The target is a restriction endonuclease domain-containing protein from Cyanobacteriota: MLLTATDAGQIALEFLMVDWNISEYDREWFTIFNSRLIGECWYIVELGVAGFPDRWFIQVYDTGACDPDYTFISPIRGSDGYVDLIDLPQLVAEVLVSERNSR

The starting binder is a nanobody (VHH): EVQLVESGGGLVQPGRSLTLSCAASGFPASKYWVGWYRQAPGKQRELVAAIFGSFTIYADSVKGRFTISRDNAKNSIYLQMNSLRPEDTALYYCAKAATPSGGVGYPEAAGYWGQGTQVTVSS

A model of the two together, with the target as the first chain:
Amino acid sequence: MLLTATDAGQIALEFLMVDWNISEYDREWFTIFNSRLIGECWYIVELGVAGFPDRWFIQVYDTGACDPDYTFISPIRGSDGYVDLIDLPQLVAEVLVSERNSR
Amino acid sequence: EVQLVESGGGLVQPGRSLTLSCAASGFPASKYWVGWYRQAPGKQRELVAAIFGSFTIYADSVKGRFTISRDNAKNSIYLQMNSLRPEDTALYYCAKAATPSGGVGYPEAAGYWGQGTQVTVSS
């Protein structure tokens, strides 16, 4: 099965939404910033939340599989508090809290 | 225990429609790649359609004619098959990825299979 970079971006987004049980209504807060073919058979997808510096980098294979050990990078540390998140939907904020704390 | 039970197969004339159903139990179908494969006599098992979250994919031979969907409340996956052709004749299997991060792009990537439902398209 042949997957495009656009397909890989959507698959990575679906993986993150399913992994965190994000509702269809909250998924609009997440943005696919980039999807780039790296080898012959996988893509790196960059995802984020609009207006926030946090980024997910998720590896997607041409089988539709995602690497569950993705990279999360944020300049905001868990120790810096969470006041920047107060206007987000509760579950979106909880995802960012959890990801920032796991660093 | 993971189970996948297919139903809805039958004998139909070319140009007609069928809906296949896959009742899933032992896992939440919304959390995994789930798909339909088919195997015609003497041929390799091939992916027909698959769904993961809201994302769907289709084999080129069925695009525009077949639609995969999922009902989360019933934990069931459906394949609406329209404009059936004799070359769609096959044993149709429901399959599930082994893990939530796994795919179903190849038969070997699927972790669990149903027993299949026969679709025969003939005059």
């Amino acid at each position: 099965m042949l997957l495009t970079a656009t397909d890989a971006g959507q698959i990575a987004l679906e993986f993150l939404m399913v992994d965190w049980n994000i509702s269809e209504y909250d998924r609009e807060w997440f943005t696919i910033f980039n999807s780039r073919l790296i080898g012959e058979c996988w893509y790196i997808v960059e995802l984020g939340v609009a207006g926030f510096p946090d980024r997910w980098f998720i590896q997607v294979y041409d089988t539709g599989a995602c690497d569950p050990d993705y990279t999360f990078i944020s300049p905001i540390r868990g120790s810096d508090g969470y006041v920047d998140l107060i206007d987000l939907p509760q579950l979106v904020a909880e995802v960012l809290v959890s990801e920032r704390n796991s660093r | 225990e993971v189970q996948l039970v297919e139903s809805g197969g039958g004998l139909v004339q070319p140009g007609r429609s069928l809906t296949l159903s896959c009742a899933a139990s032992g896992f939440p179908a919304s959390k995994y790649w789930v798909g339909w494969y088919r195997q015609a006599p003497g041929k390799q098992r091939e992916l027909v359609a698959a769904i993961f979250g809201s994302f769907t994919i289709y084999a080129d031979s069925v695009k525009g004619r077949f639609t995969i969907s999922r009902d989360n409340a019933k934990n069931s996956i459906y394949l609406q098959m329209n404009s059936l052709r004799p070359e769609d004749t096959a044993l149709y299997y429901c399959a599930k990825a082994a893990t939530p991060s796994g795919g179903v792009g190849y038969p070997e990537a699927a972790g669990y299979w149903g027993q299949g439902t026969q679709v025969t398209v003939s005059s």

The site combines a helical face of the target, running from Asp7 to Val18, with its N-terminal residues and a loop around Thr63 to Pro68. In the starting model, the binder's CDR1 and CDR2 lie against the helix, while CDR3 follows the loop and forms main-chain hydrogen bonds with it. Residues are numbered sequentially along each chain, not by an antibody scheme. All structures and binding changes described here come from computational prediction rather than measurement. Each variant makes one swap in the baseline, the best design up to that point.

V104D, in CDR3, is predicted to impair binding severely. The valine only grazes target Thr63, yet with aspartate the nanobody can no longer be placed reliably on the target. So light a contact does not explain the loss, though a new charge might disturb the conformation of CDR3. Val104 stays.

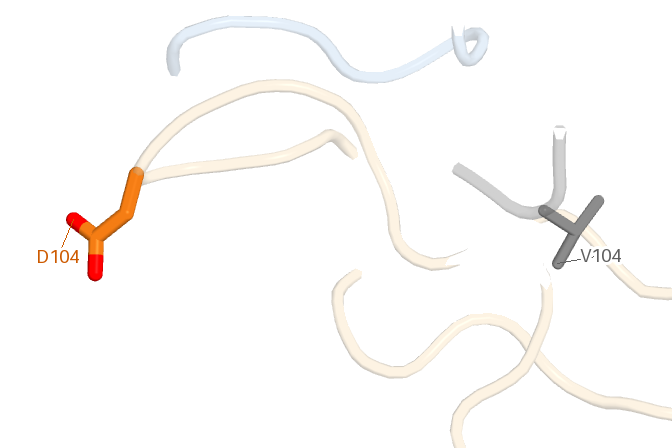
V104D is overlaid on the baseline pose, with the old side chain gray and the new one orange; target residues, blue in the close-ups, are too distant to appear here. In every panel, a dashed line is a polar contact in that particular model; the discussion ignores those that don't recur across predictions.

G102A, in the same loop, is predicted to improve binding and becomes the baseline. Glycine and alanine both make only marginal contact with target Ala65, and elsewhere binder Phe55 stops packing against target Glu14. The contacts offer no clear reason for a gain. Alanine allows fewer backbone conformations than glycine, so it may steady the loop.

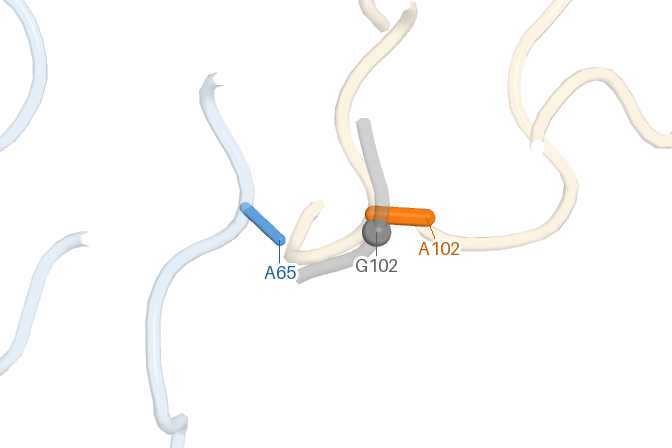
G102A is shown beside target Ala65.

The same swap one residue along, G103A, sharply impairs predicted binding. Gly103 skims target Thr63, Gly64 and Ala65, whereas the alanine variant has no dependable binding geometry. There may be no room for even a methyl group where the two loops pass, or CDR3 may need backbone angles that only glycine adopts easily.

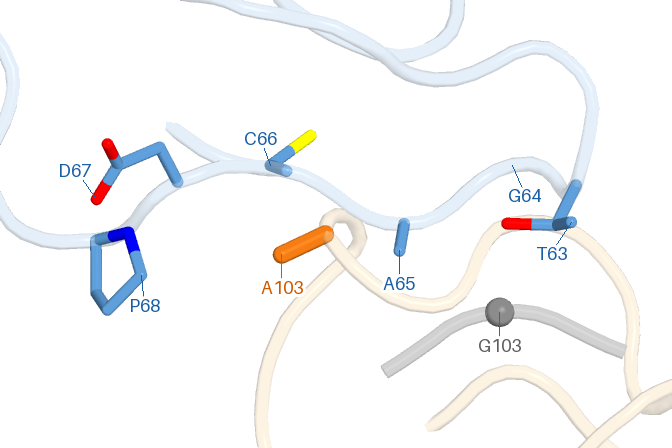
G103A is superimposed on the baseline pose, alongside target residues Thr63 to Pro68.

G103V is also predicted to impair binding greatly. The glycine's light contact with the target loop gives way to an uncertain placement of the whole binder. Valine is larger than alanine and branches next to the backbone, so it would relieve neither crowding nor a strained turn.

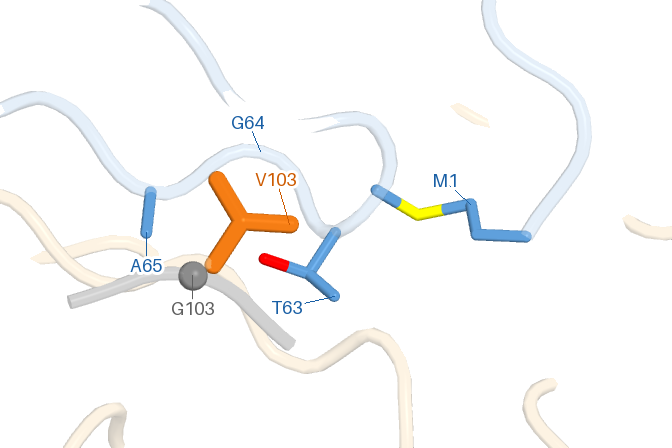
G103V is overlaid on the baseline pose near target Met1, Thr63, Gly64 and Ala65.

With A102I, the prediction is a large impairment of binding. Ala102 just reaches target Ala65, and isoleucine in its place leaves the complex poorly defined. Since this position accommodates glycine and alanine, the likely difficulty is the bulk or branching of isoleucine. The baseline keeps alanine.

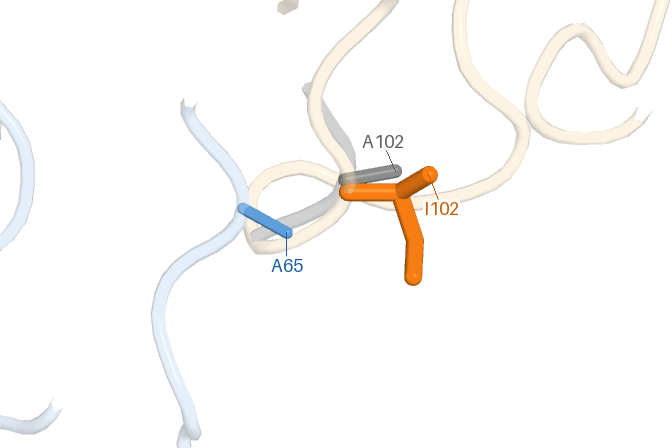
A102I appears next to target Ala65.

G105H, further along CDR3, is predicted to impair binding. Gly105 makes a main-chain hydrogen bond with the backbone of target Thr63. Histidine adds packing against target Leu3 and Thr63, but now bonds to the Thr63 backbone through its side chain. Giving up the main-chain pairing, or setting a polar ring beside a leucine, may cost more than the added contact returns. The swap is dropped.

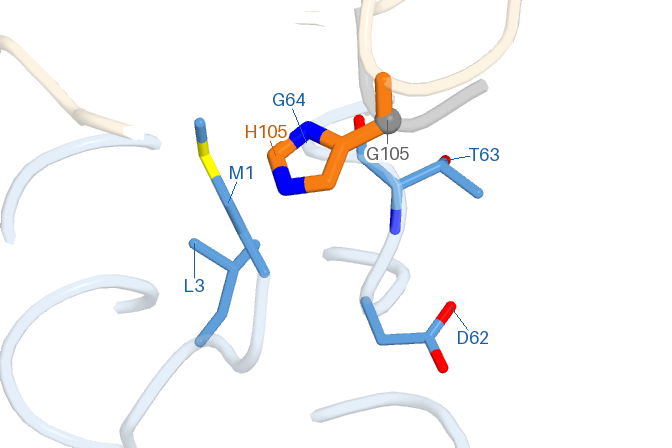
G105H is shown among target Met1, Leu3, Asp62, Thr63 and Gly64.

In CDR2, I57Y is predicted to improve binding substantially. The isoleucine rests against target Met1 and Leu3. Tyrosine preserves both contacts and adds a hydrogen bond to the backbone of target Leu2, while binder Trp33 gains contact with target Met1. An aromatic ring tipped with a hydroxyl seems well suited to this N-terminal stretch, which offers both nonpolar side chains and accessible peptide groups. Tyr57 joins Ala102 in the baseline.

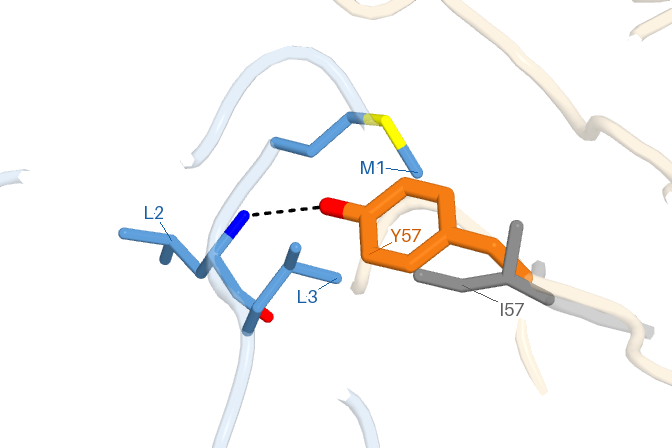
I57Y is shown with target Met1, Leu2 and Leu3.

G105L improves predicted binding and is carried forward as well. Leucine retains the glycine's main-chain hydrogen bond with target Thr63 and fits its side chain against target Leu3, Thr63 and Gly64. The surrounding contacts shift too: binder Tyr57 and Tyr106 now pack against target Leu2, and binder Ala109 meets target Thr63, while binder Trp33, Leu47 and Tyr57 lose their packing with target Met1.

The contrast with histidine suggests that position 105 has room for a side chain and benefits from a nonpolar one that leaves the backbone pairing intact. The comparison is imperfect, because the histidine variant lacks Tyr57.

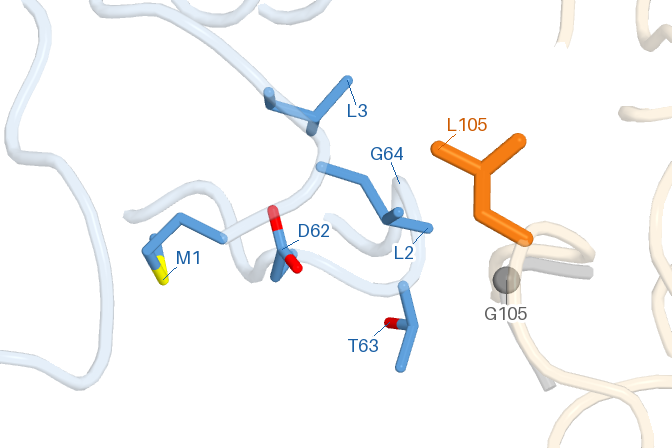
G105L is drawn with target Met1 to Leu3 and Asp62 to Gly64.

W33S, in CDR1, is predicted to impair binding heavily. The tryptophan spans two parts of the target, touching Ile11 on the helix and Gly64 on the loop, and donates a hydrogen bond to the Gly64 backbone. With serine, no convincing complex emerges. Its short side chain probably cannot fill the space between helix and loop.

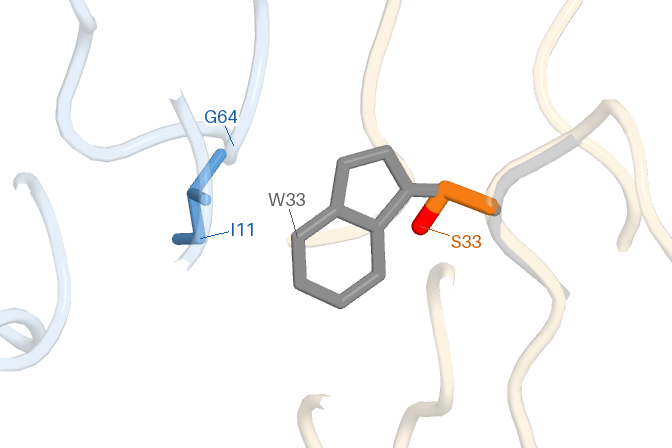
W33S is laid over the baseline pose beside target Ile11 and Gly64.

W33F leaves predicted binding essentially unchanged. Phenylalanine still packs against target Ile11 and Gly64 but cannot make the indole's hydrogen bond, and the bond from binder Tyr57 to target Leu2 also disappears. Read alongside the serine result, this suggests that a large hydrophobic ring is what matters at position 33, and that neither hydrogen bond is indispensable in this setting. With no gain from the swap, Trp33 remains.

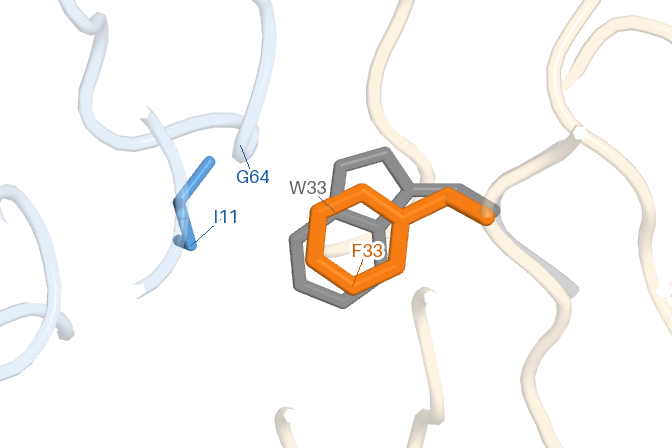
W33F is shown with target Ile11 and Gly64.

Back in CDR3, G103I is predicted to impair binding drastically. Where glycine brushes target Thr63, Gly64 and Ala65, isoleucine leaves the binder without a trustworthy position. The contacts gained through binder Tyr57 and Leu105 apparently do not compensate for a bulky side chain here.

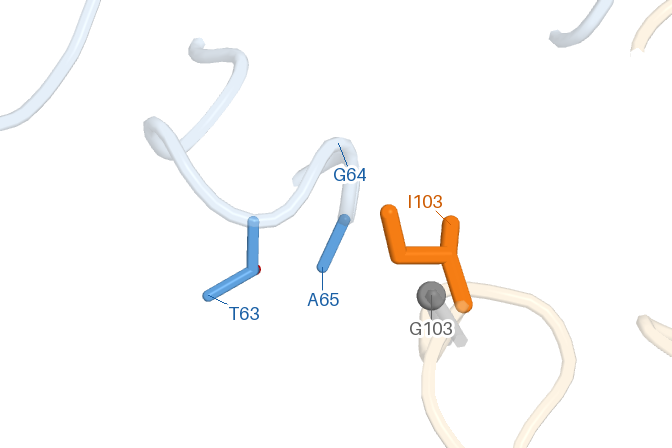
G103I appears alongside target Thr63, Gly64 and Ala65.

A large predicted impairment of binding follows from G53L, in CDR2. The glycine has only slight contact with target Glu14, while leucine packs against both Glu14 and Val18. Added contact is therefore no guarantee of improvement. The leucine may crowd the Glu14 carboxylate, which hydrogen-bonds to neighboring binder Ser54, or distort a turn that depends on glycine; the contacts alone do not settle the cause.

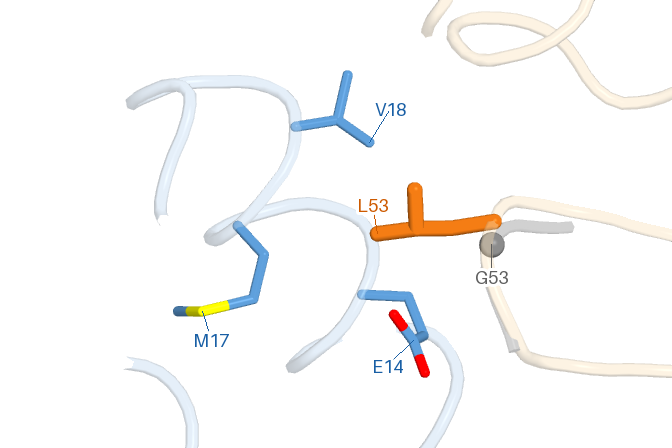
G53L is shown with target Glu14, Met17 and Val18.

F55H, also in CDR2, is predicted to impair binding severely. Phe55 lies along the target helix against Asp7, Gln10 and Ile11, and the histidine variant cannot be positioned with any certainty. A phenyl ring can cover Ile11 and the aliphatic portions of its polar neighbors. The smaller, more polar imidazole is presumably a poor substitute, despite being aromatic.

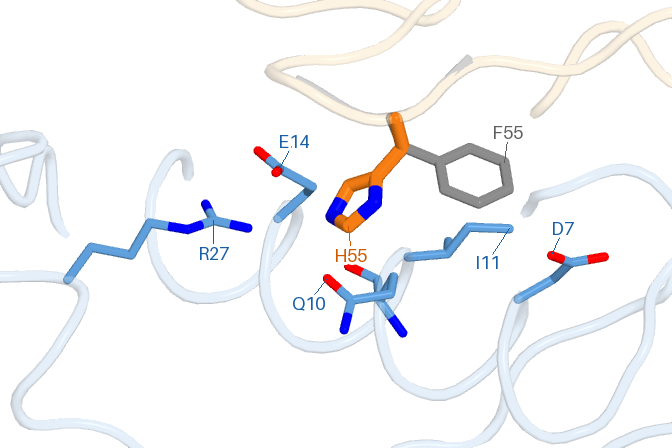
F55H is superimposed on the baseline pose with target Asp7, Gln10, Ile11, Glu14 and Arg27.

Next door, S54A makes no appreciable difference to predicted binding. Serine hydrogen-bonds to target Glu14 through both its backbone and its hydroxyl, and alanine keeps only the backbone bond. The hydroxyl seems to add little, perhaps because water can serve the carboxylate about as well. The baseline retains Ser54.

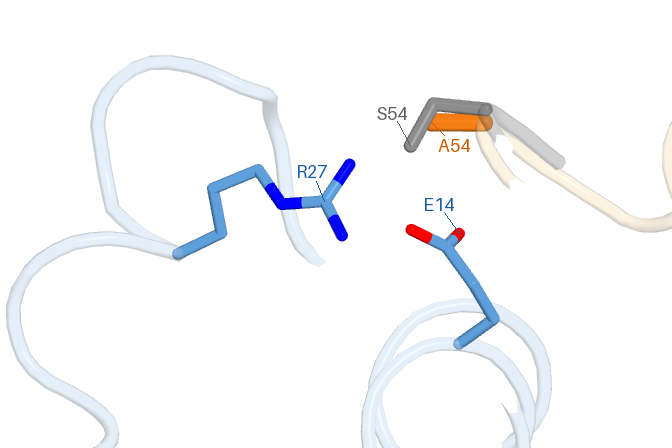
S54A is drawn beside target Glu14 and Arg27.

A102G, which restores the original CDR3 residue, is predicted to leave binding about the same. Alanine lightly touches target Ala65, and glycine has similarly faint contact with Gly64 and Ala65. The earlier advantage of alanine is not evident now that binder Tyr57 and Leu105 are present, which suggests that a swap's value depends on the rest of the interface. Ala102 stays.

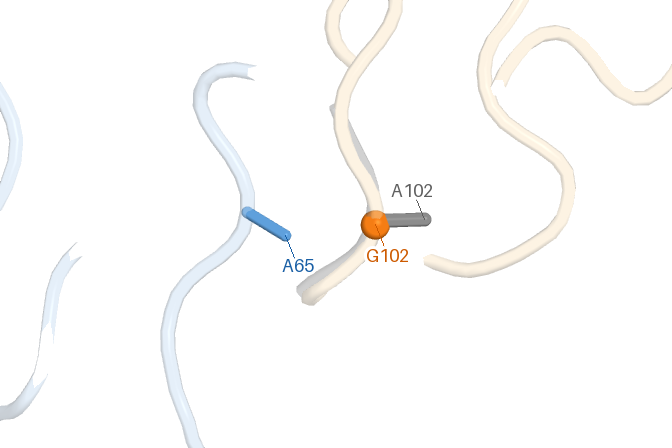
A102G is shown next to target Ala65.

G103D is expected to impair binding greatly. The glycine's glancing approach to target Thr63, Gly64 and Ala65 is replaced by an unreliable model of the complex. Aspartate thus behaves like alanine, valine and isoleucine. Because small, branched and charged replacements all fare alike, the simplest inference is that the position needs glycine itself, for its size or its backbone freedom.

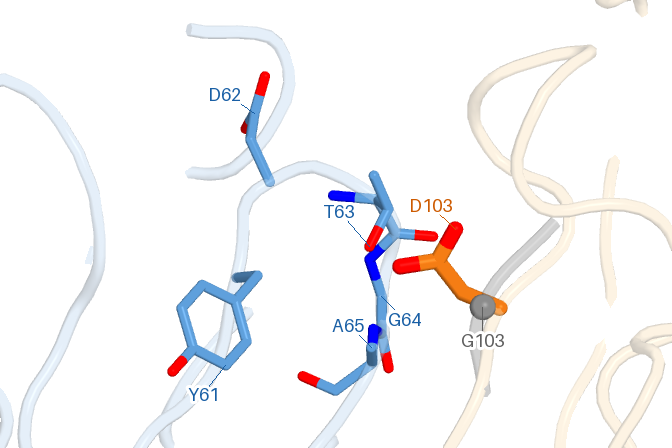
G103D is overlaid on the baseline pose along target residues Tyr61 to Ala65.

For S101I, also in CDR3, the model predicts strongly impaired binding. Serine sits against target Phe15 and Pro68 and pairs its backbone with that of target Cys66. Isoleucine keeps the hydrogen bond and the Pro68 contact but loses the packing against Phe15. Although these neighbors are hydrophobic, a larger, branched side chain may be unable to settle between them, so shape appears to count for more than nonpolar character.

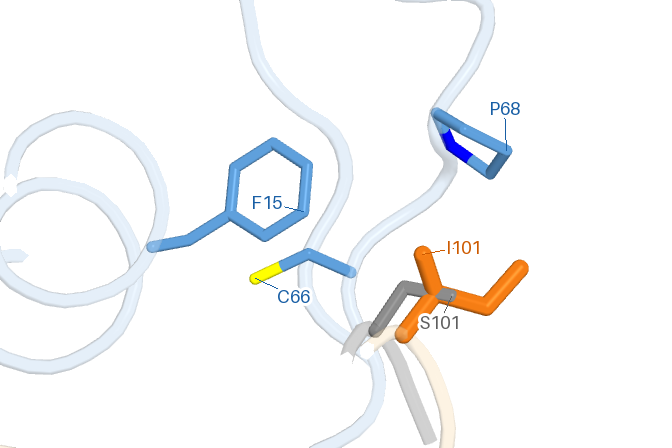
S101I is shown among target Phe15, Cys66 and Pro68.

S30R, in CDR1, is predicted to be roughly neutral for binding and is not adopted. Serine makes only passing contact with target Val18, and arginine extends to target Asn21 without engaging either residue firmly. The position appears to lie on the rim of the interface, where a long, charged side chain can remain in solvent.

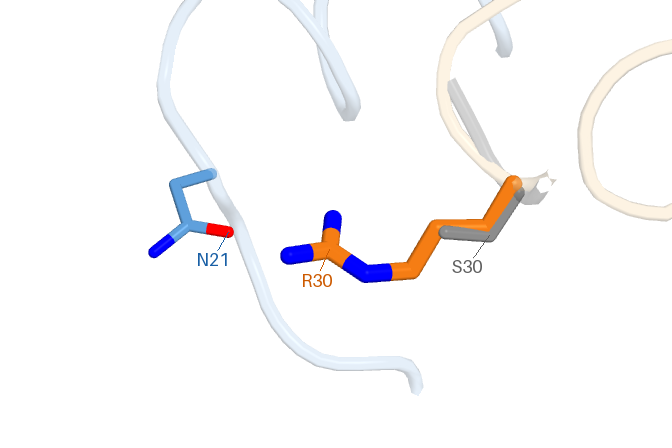
S30R appears beside target Asn21.

The best design overall carries I57Y/G102A/G105L and is predicted to bind far better than the starting nanobody, with a confidently modelled interface. Its sequence is: EVQLVESGGGLVQPGRSLTLSCAASGFPASKYWVGWYRQAPGKQRELVAAIFGSFTYYADSVKGRFTISRDNAKNSIYLQMNSLRPEDTALYYCAKAATPSAGVLYPEAAGYWGQGTQVTVSS

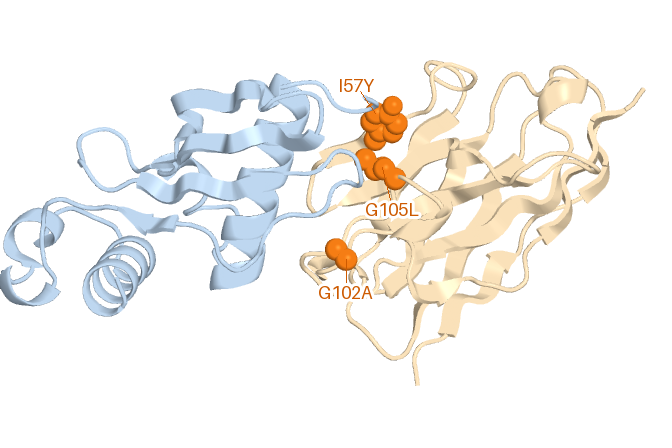
The final complex is shown with the target pale blue, the binder pale orange and the side chains of I57Y/G102A/G105L as orange spheres.

The predictions favor a binder that covers this target's helix with large hydrophobic rings, packs against its N-terminus and pairs backbone to backbone with its loop. On the helix, binder position 33 needs a ring such as tryptophan or phenylalanine to bridge target Ile11 and Gly64, and position 55 favors phenylalanine over histidine. Binder Lys31 and Phe52 also contact this face, though no swap tests them. The clearest predicted gains lie around target Leu2 and Leu3, with tyrosine at binder position 57 and leucine at 105.

Along the target loop, the favored CDR3 bonds its backbone to target Cys66 through Ser101 and to target Thr63 through Val104 and Leu105, while binder Tyr106 hydrogen-bonds to target Asp62. This close fit appears to call for compact residues in the binder: serine at 101, alanine or glycine at 102, and glycine at 103. The models argue against bulk at binder positions 53, 101 and 102, any of the tested side chains at 103, aspartate at 104, histidine at 55 or 105, and a small polar residue at 33. Positions 30 and 54 look more permissive, accepting arginine and alanine respectively with little change in predicted binding.